# Editing a minibinder against a DUF1492 protein

The starting design is an 82-residue minibinder whose three helices lie against a mostly helical site on its target, a DUF1492 domain-containing protein from Eubacteriales. All structures and binding effects here are computed, not measured.

Target: MEAKQFLKQYQNILTDIRILEAQKLELENLAMSVTVSADGERVQSSGRKDRMAELAVKIADAERGIVEQRTQAFHKLREIESVIKQVPYERQRIVLHTRYIERKTWESIAAELDISLRNTYELHGRALKSIQKIL

Starting design: SAAELLLEFVEELARFLRKAKAPSKGLKSAFKKLKAAVKEYMNSLADDVDEDVEAKAVKVDSANKDLYKELKKALGGGDDDD

A model of the two together, with the target as the first chain:
Amino acid sequence: MEAKQFLKQYQNILTDIRILEAQKLELENLAMSVTVSADGERVQSSGRKDRMAELAVKIADAERGIVEQRTQAFHKLREIESVIKQVPYERQRIVLHTRYIERKTWESIAAELDISLRNTYELHGRALKSIQKIL
Amino acid sequence: SAAELLLEFVEELARFLRKAKAPSKGLKSAFKKLKAAVKEYMNSLADDVDEDVEAKAVKVDSANKDLYKELKKALGGGDDDD
């Protein structure tokens, strides 16, 4: 696996979770719009009950998927942090953790390290080579 | 995977919509756009381009909101005021 692809796994799972949470919110909003008059009804009116039941199932499935992805995010975070700790150079560890775990901008990383933006990119390139040797 | 879960939700929603009255052209169009956006997002997860994933995720969010707006119209406008 390429070093950058490995390091991005955590942030990619977080983006997946954001999308799933937005989808669940829209399902919940739709369910509220449908359930305003969810009294008992005749068999031909069971289409509304069936739709409400399907929405409830979809909401539960969305929540289950979110929990699963949060668990995967935690495990991936620990895995990536473990590999970063094996990098022998402190500044390389800092740039990797700040970029891929804390998700800060390159400008913020450069400021934190008190180096130029160009030197931050060069340090990152060396950090990627260090990760590639460990993988 | 998360990408497969997103596609599964889209397909289940499509099956749900087909059981309703004949969907409007607007609803069909919104569903097609969401499927395309999810596929583009899934493809971006395999790419090694940092900004592309975020851009595709924003498109999924926008398409999702548009779809649920069309769903509310199809289900009678969703008035929830007391």

Binder helix 1 reaches target Gln23 and Lys58, helix 2 covers target Asn12 through Ile19, and helix 3 runs from target Arg18 toward Leu30. Each variant edits the incumbent, the best design so far, and is compared with it.

## 1. Tyr68 to Ala, Lys72 to Ala

Q: Binder Tyr68 packs against target Glu26, Leu27 and Leu30, while Lys72 grazes target Asn29, Leu30 and Ser33. Do two alanines help or hurt?

A: They hurt predicted binding, and no reliable pose emerges. Losing the ring's cover over the leucines may matter, but the edits are not tested separately.

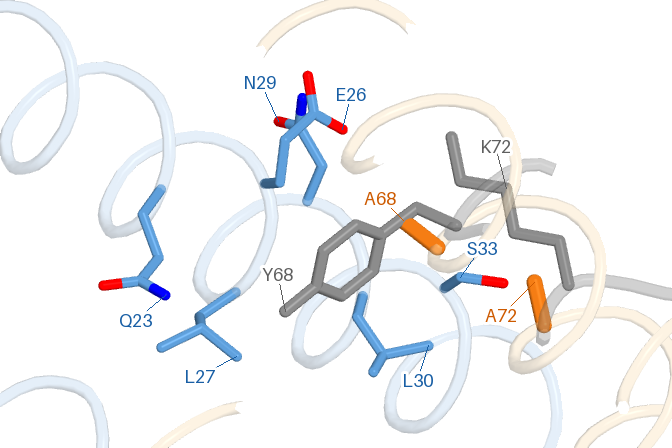
Tyr68 and Lys72 to Ala near target Glu26, Leu27 and Leu30, with old side chains gray, new ones orange and target residues blue. The close-ups each come from a single predicted structure, whose polar contacts are dashed; the text follows the consensus of the predictions, so the two can differ.

## 2. Tyr41 to Lys

Q: Binder Tyr41 rests on target Thr15, Asp16 and Ile19, hydrogen bonding to Asp16's side chain and backbone. Does lysine leave affinity intact?

A: No, predicted affinity drops, and the placement becomes uncertain. Lysine could pair with aspartate, but probably cannot replace a rigid ring tipped with a hydroxyl.

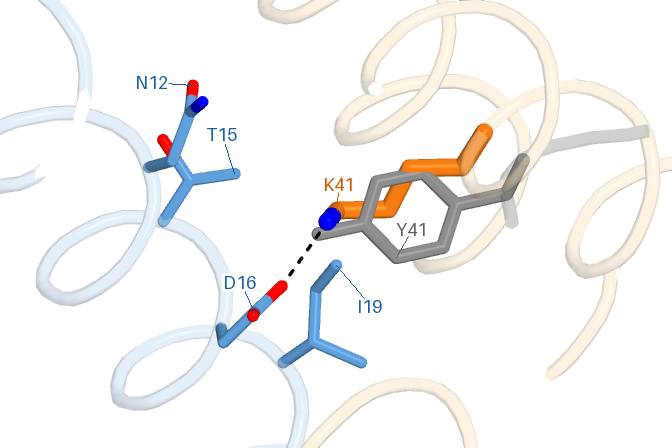
Tyr41 to Lys beside target Thr15, Asp16 and Ile19.

## 3. Asn64 to Ala

Q: Binder Asn64 brushes target Ala22, Gln23 and Glu26. In what direction, if any, would alanine move binding?

A: Downward in the prediction, with no dependable pose. Such light contacts hardly explain this, though a small amide may suit these polar neighbors.

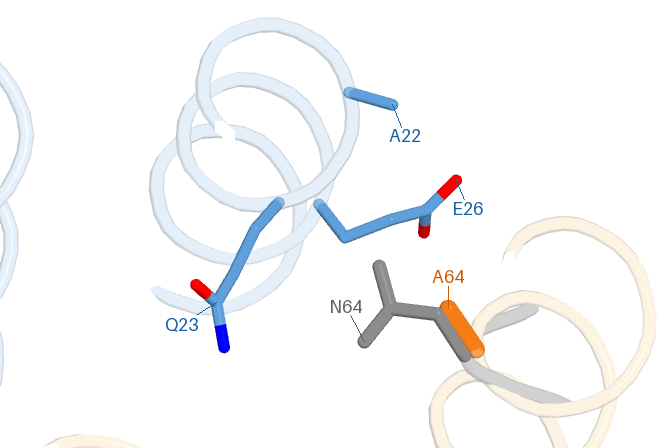
Asn64 to Ala, laid onto the earlier pose, near target Ala22, Gln23 and Glu26.

## 4. Asp50 to Asn

Q: Binder Asp50, in a loop, forms a salt bridge with target Lys8. Where does the asparagine variant land relative to the incumbent?

A: Below it in predicted binding, without a settled pose. Asparagine keeps the shape but removes the charge, suggesting that charge matters here.

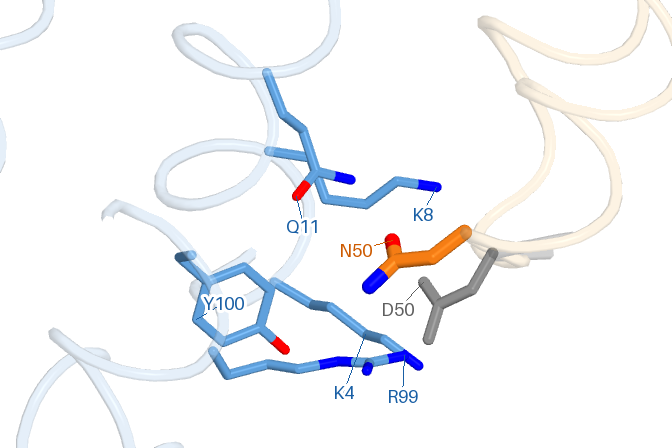
Asp50 to Asn near target Lys4 and Lys8.

## 5. Asp48 to Gly, Leu75 to Val

Q: Binder Asp48 touches target Lys4, and Leu75 sits against target Leu30, Val34 and Arg51. Do glycine and valine help or hurt?

A: They hurt predicted binding and leave the docking unclear. Glycine may loosen the loop, or valine may lack the reach; either could be responsible.

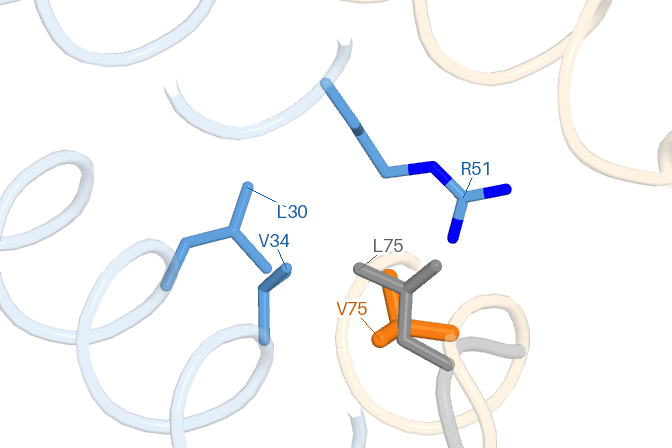
Leu75 to Val near target Leu30, Val34 and Arg51.

## 6. Ala2 to Met

Q: Binder Ala2 nestles against target Asp16 and Gln69. Does methionine leave affinity intact?

A: No, computed affinity falls, and no trustworthy pose appears. The longer side chain may crowd a close approach.

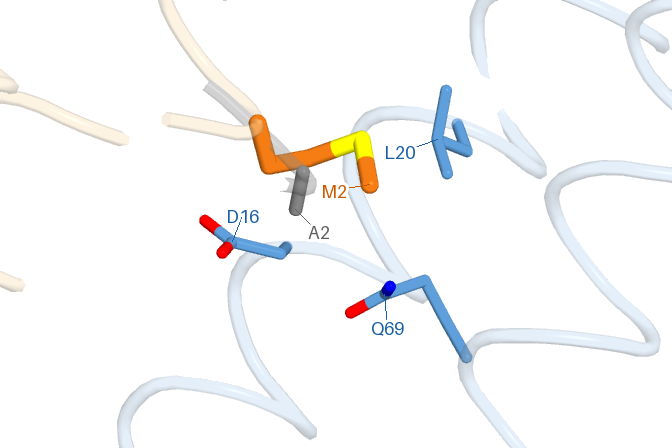
Ala2 to Met near target Asp16, Leu20 and Gln69.

## 7. Glu12 to Gln, Lys72 to Arg

Q: Binder Glu12 lies against target Lys58, and Lys72 skims the target around Leu30. Which way, if any, would glutamine and arginine move binding?

A: Upward in the prediction, making this the incumbent. Gln12 adds a hydrogen bond to target Lys58, while Arg72 forms a salt bridge with target Glu26 and packs against Leu30. Either gain could contribute.

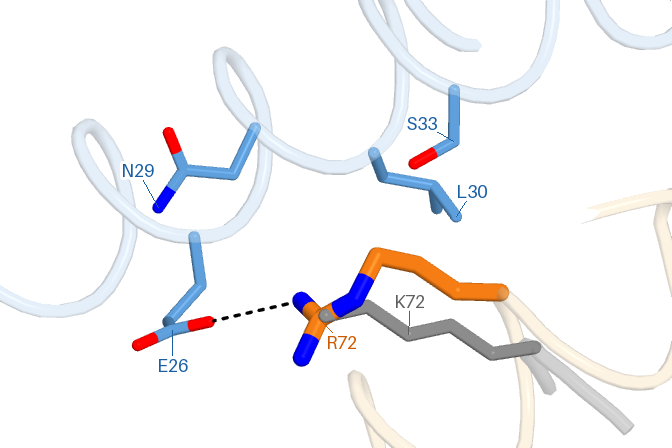
Lys72 to Arg near target Glu26 and Leu30.

## 8. Glu54 to Tyr

Q: Binder Glu54 forms a salt bridge with target Arg18. Where does the tyrosine variant land relative to the incumbent?

A: Below it in modelled binding. Tyr54 finds no lasting contact. Binder Asp61 pairs with target Arg18 instead, apparently without making up the loss.

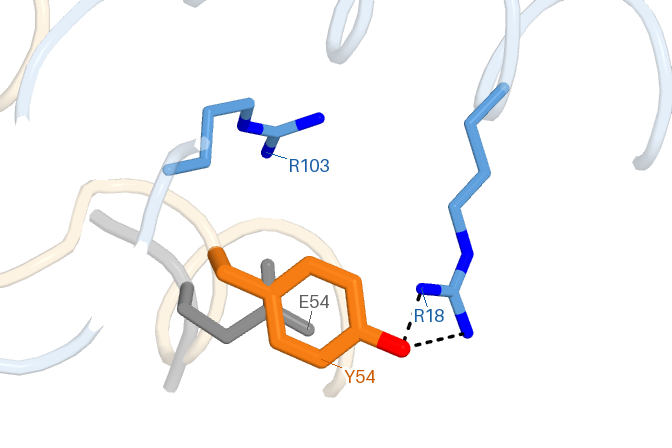
Glu54 to Tyr near target Arg18 and Arg103.

## 9. Phe9 to Trp

Q: In the incumbent, binder Phe9 contacts target Leu27 and Lys58. Does tryptophan help or hurt?

A: It helps predicted binding and is carried forward. Trp9 keeps both contacts and adds target Gln23 and Ala62, so it probably fits this surface better than phenylalanine.

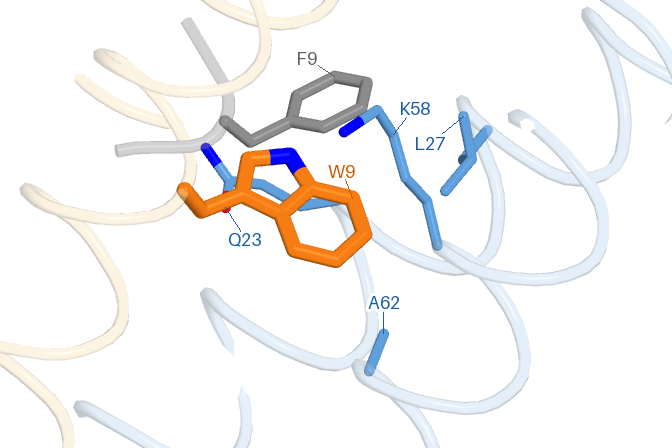
Phe9 to Trp among target Gln23, Leu27, Lys58 and Ala62.

## 10. Trp9 to Phe, Tyr41 to Phe

Q: Binder Trp9 spans target Gln23, Leu27, Lys58 and Ala62, and Tyr41 hydrogen bonds to target Asp16. Do two phenylalanines leave affinity intact?

A: No, predicted affinity drops sharply, with no credible pose. The variant undoes the previous gain and removes Tyr41's hydroxyl, so the hydroxyl's share is unknown.

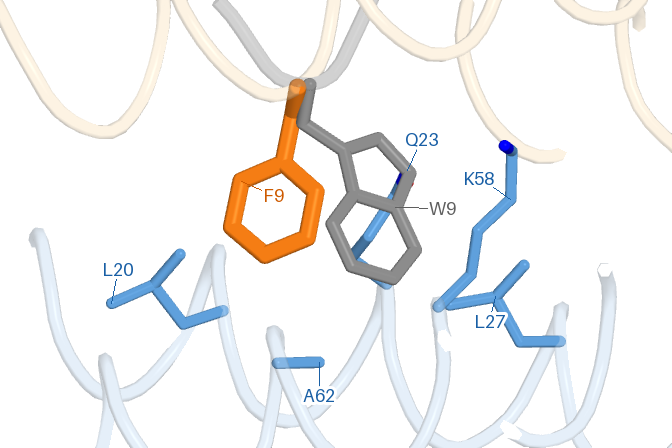
Trp9 to Phe among target Gln23, Leu27, Lys58 and Ala62.

## 11. Leu75 to Phe

Q: Binder Leu75 now touches target Leu30 and Arg51. In what direction, if any, would phenylalanine move binding?

A: Downward in the prediction. Phe75 keeps both contacts and adds target Val34, so the contacts do not explain the decline.

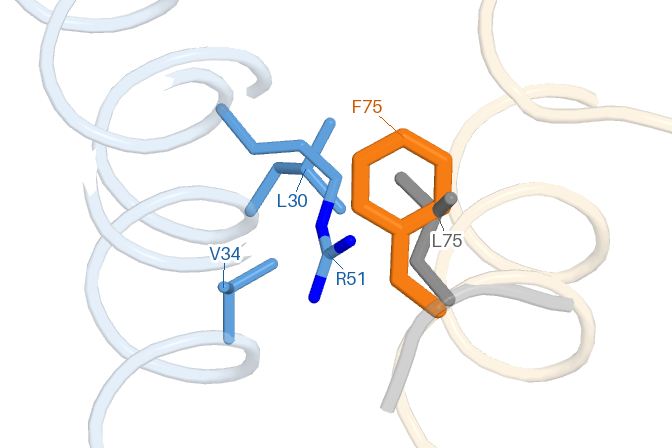
Leu75 to Phe near target Leu30, Val34 and Arg51.

## 12. Asn64 to His

Q: Binder Asn64 now rests against target Gln23. Where does the histidine variant land relative to the incumbent?

A: Far below it in predicted binding, with no reliable placement. Since alanine also loses, this spot may need both asparagine's size and its polarity.

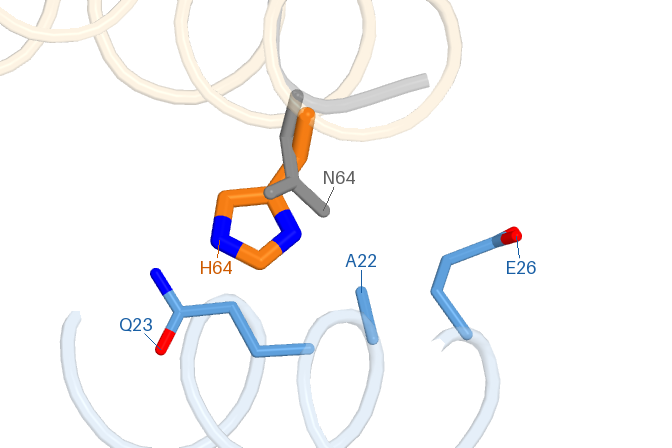
Asn64 to His near target Ala22, Gln23 and Glu26.

## 13. Glu54 to Tyr

Q: Binder Glu54 still pairs with target Arg18. With Trp9 present, does tyrosine help or hurt?

A: It hurts predicted binding badly, and the pose is now unresolved. Two losses suggest that this arginine favors an acidic partner here.

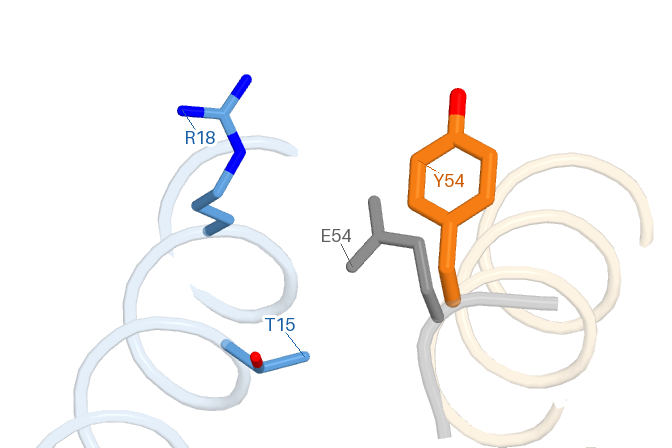
Glu54 to Tyr near target Thr15 and Arg18.

## 14. Asp47 to Glu

Q: Binder Asp47, in a loop, makes a backbone hydrogen bond with target Lys8. Does glutamate leave affinity intact?

A: No, predicted affinity drops. Glu47 holds no consistent target contact. The charge is unchanged, so the extra length may disturb the loop's shape.

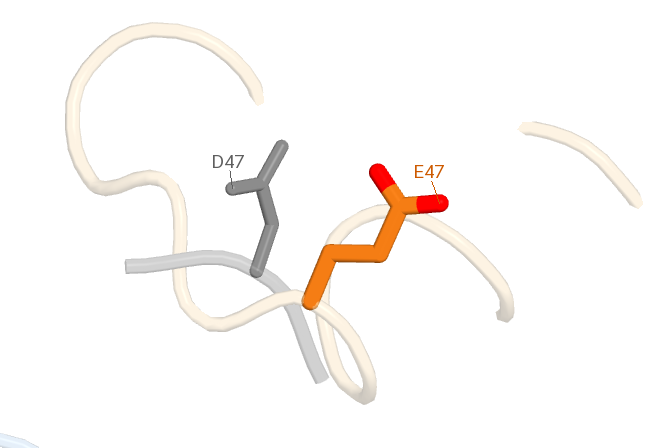
Asp47 to Glu, with the old binder laid onto the new pose and no target residue close enough to draw.

## 15. Ala20 to Gly

Q: Binder Ala20, in the loop after helix 1, just grazes target Arg51. Which way, if any, would glycine move binding?

A: Upward in the prediction, giving a new incumbent. Gly20 has no persistent target contact, but binder Asn64 and Tyr68 gain hydrogen bonds to target Gln23. Binder Trp9 leaves target Leu27, and binder Tyr41 stops packing against target Asp16. A more flexible loop may let the helices resettle.

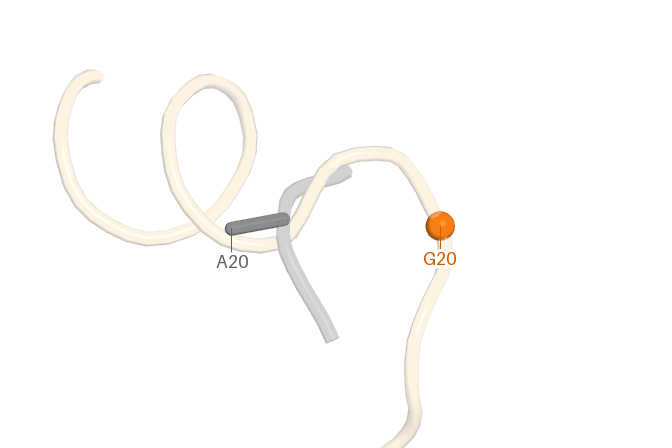
Ala20 to Gly, with the old binder laid onto the new pose and no target residue near enough to show.

## 16. Gln12 to Leu, Tyr41 to His

Q: Binder Gln12 hydrogen bonds to target Lys58, while Tyr41 bonds to target Asp16 and covers Thr15 and Ile19. Where does the variant with leucine and histidine land?

A: Far below the incumbent in predicted binding, without a convincing pose. Leucine's side chain cannot hydrogen bond and histidine is shorter than tyrosine, so both polar links may suffer.

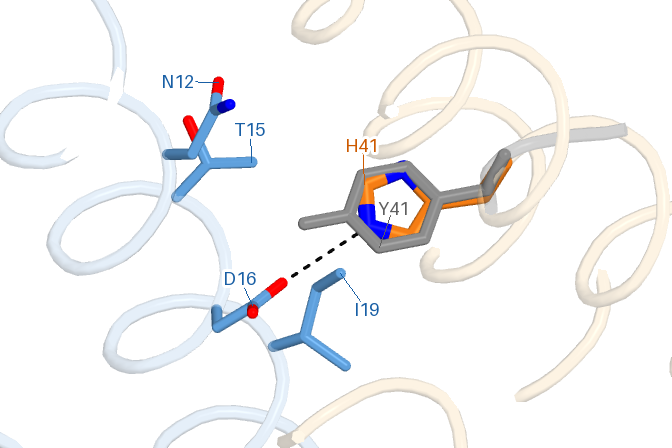
Tyr41 to His beside target Thr15, Asp16 and Ile19.

## 17. Trp9 to Leu, Gln12 to Glu

Q: Binder Trp9 now contacts target Leu20, Gln23, Asp61 and Ala62, and Gln12 bonds to target Lys58. Do leucine and glutamate help or hurt?

A: They help predicted binding greatly, and both are kept. Leu9 packs against target Lys58, Asp61 and Ala62, and Glu12 forms a salt bridge with that lysine. Binder Leu5 reaches target Leu20, while binder Leu6 gains target Ile19 and a backbone hydrogen bond with Gln23. Binder Asp47, Asp48 and Val60 lose contacts. Helix 1 seems to reseat, though neither edit can be credited alone.

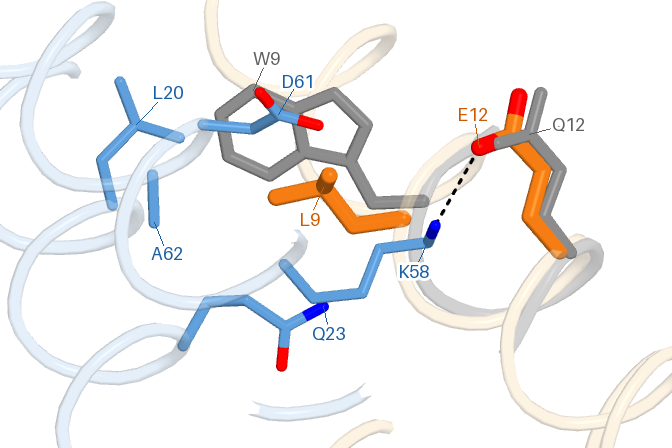
Trp9 to Leu and Gln12 to Glu near target Lys58, Asp61 and Ala62.

## What this target wants

Variant 17 is the best overall, with a confidently modelled interface and far better predicted binding than the start. Its net edits are Phe9 to Leu, Ala20 to Gly and Lys72 to Arg.

Final design: SAAELLLELVEELARFLRKGKAPSKGLKSAFKKLKAAVKEYMNSLADDVDEDVEAKAVKVDSANKDLYKELRKALGGGDDDD

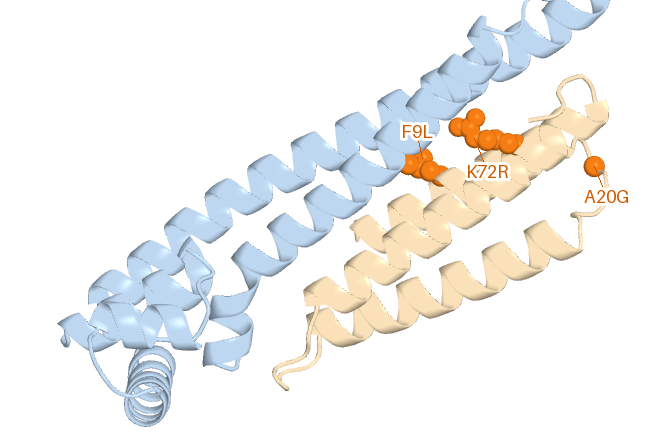
The final complex, with the target pale blue, the binder pale orange and side chains that differ from the start as orange spheres.

The predictions favor binder acids facing the target's positive charges: Glu12 at Lys58, Glu54 at Arg18, and Asp50 at Lys4 (initially Lys8). They favor binder Tyr41 bonding to target Asp16, and binder Asn64 and Tyr68 bonding to target Gln23.

Packing supplies the rest. On the binder, Leu5, Leu6, Leu9, Leu13, Phe16 and Leu17 seat helix 1, while Tyr68, Arg72 and Leu75 cover target Leu30. Small residues suit binder positions 2 and 20.

The predictions discourage replacing binder Tyr41 or Asn64, removing the charge at 50 or 54, and lengthening Asp47. Bulk alone is no guide: phenylalanine at 75 adds contact yet loses, and leucine at 9, together with Glu12, outdoes tryptophan with Gln12.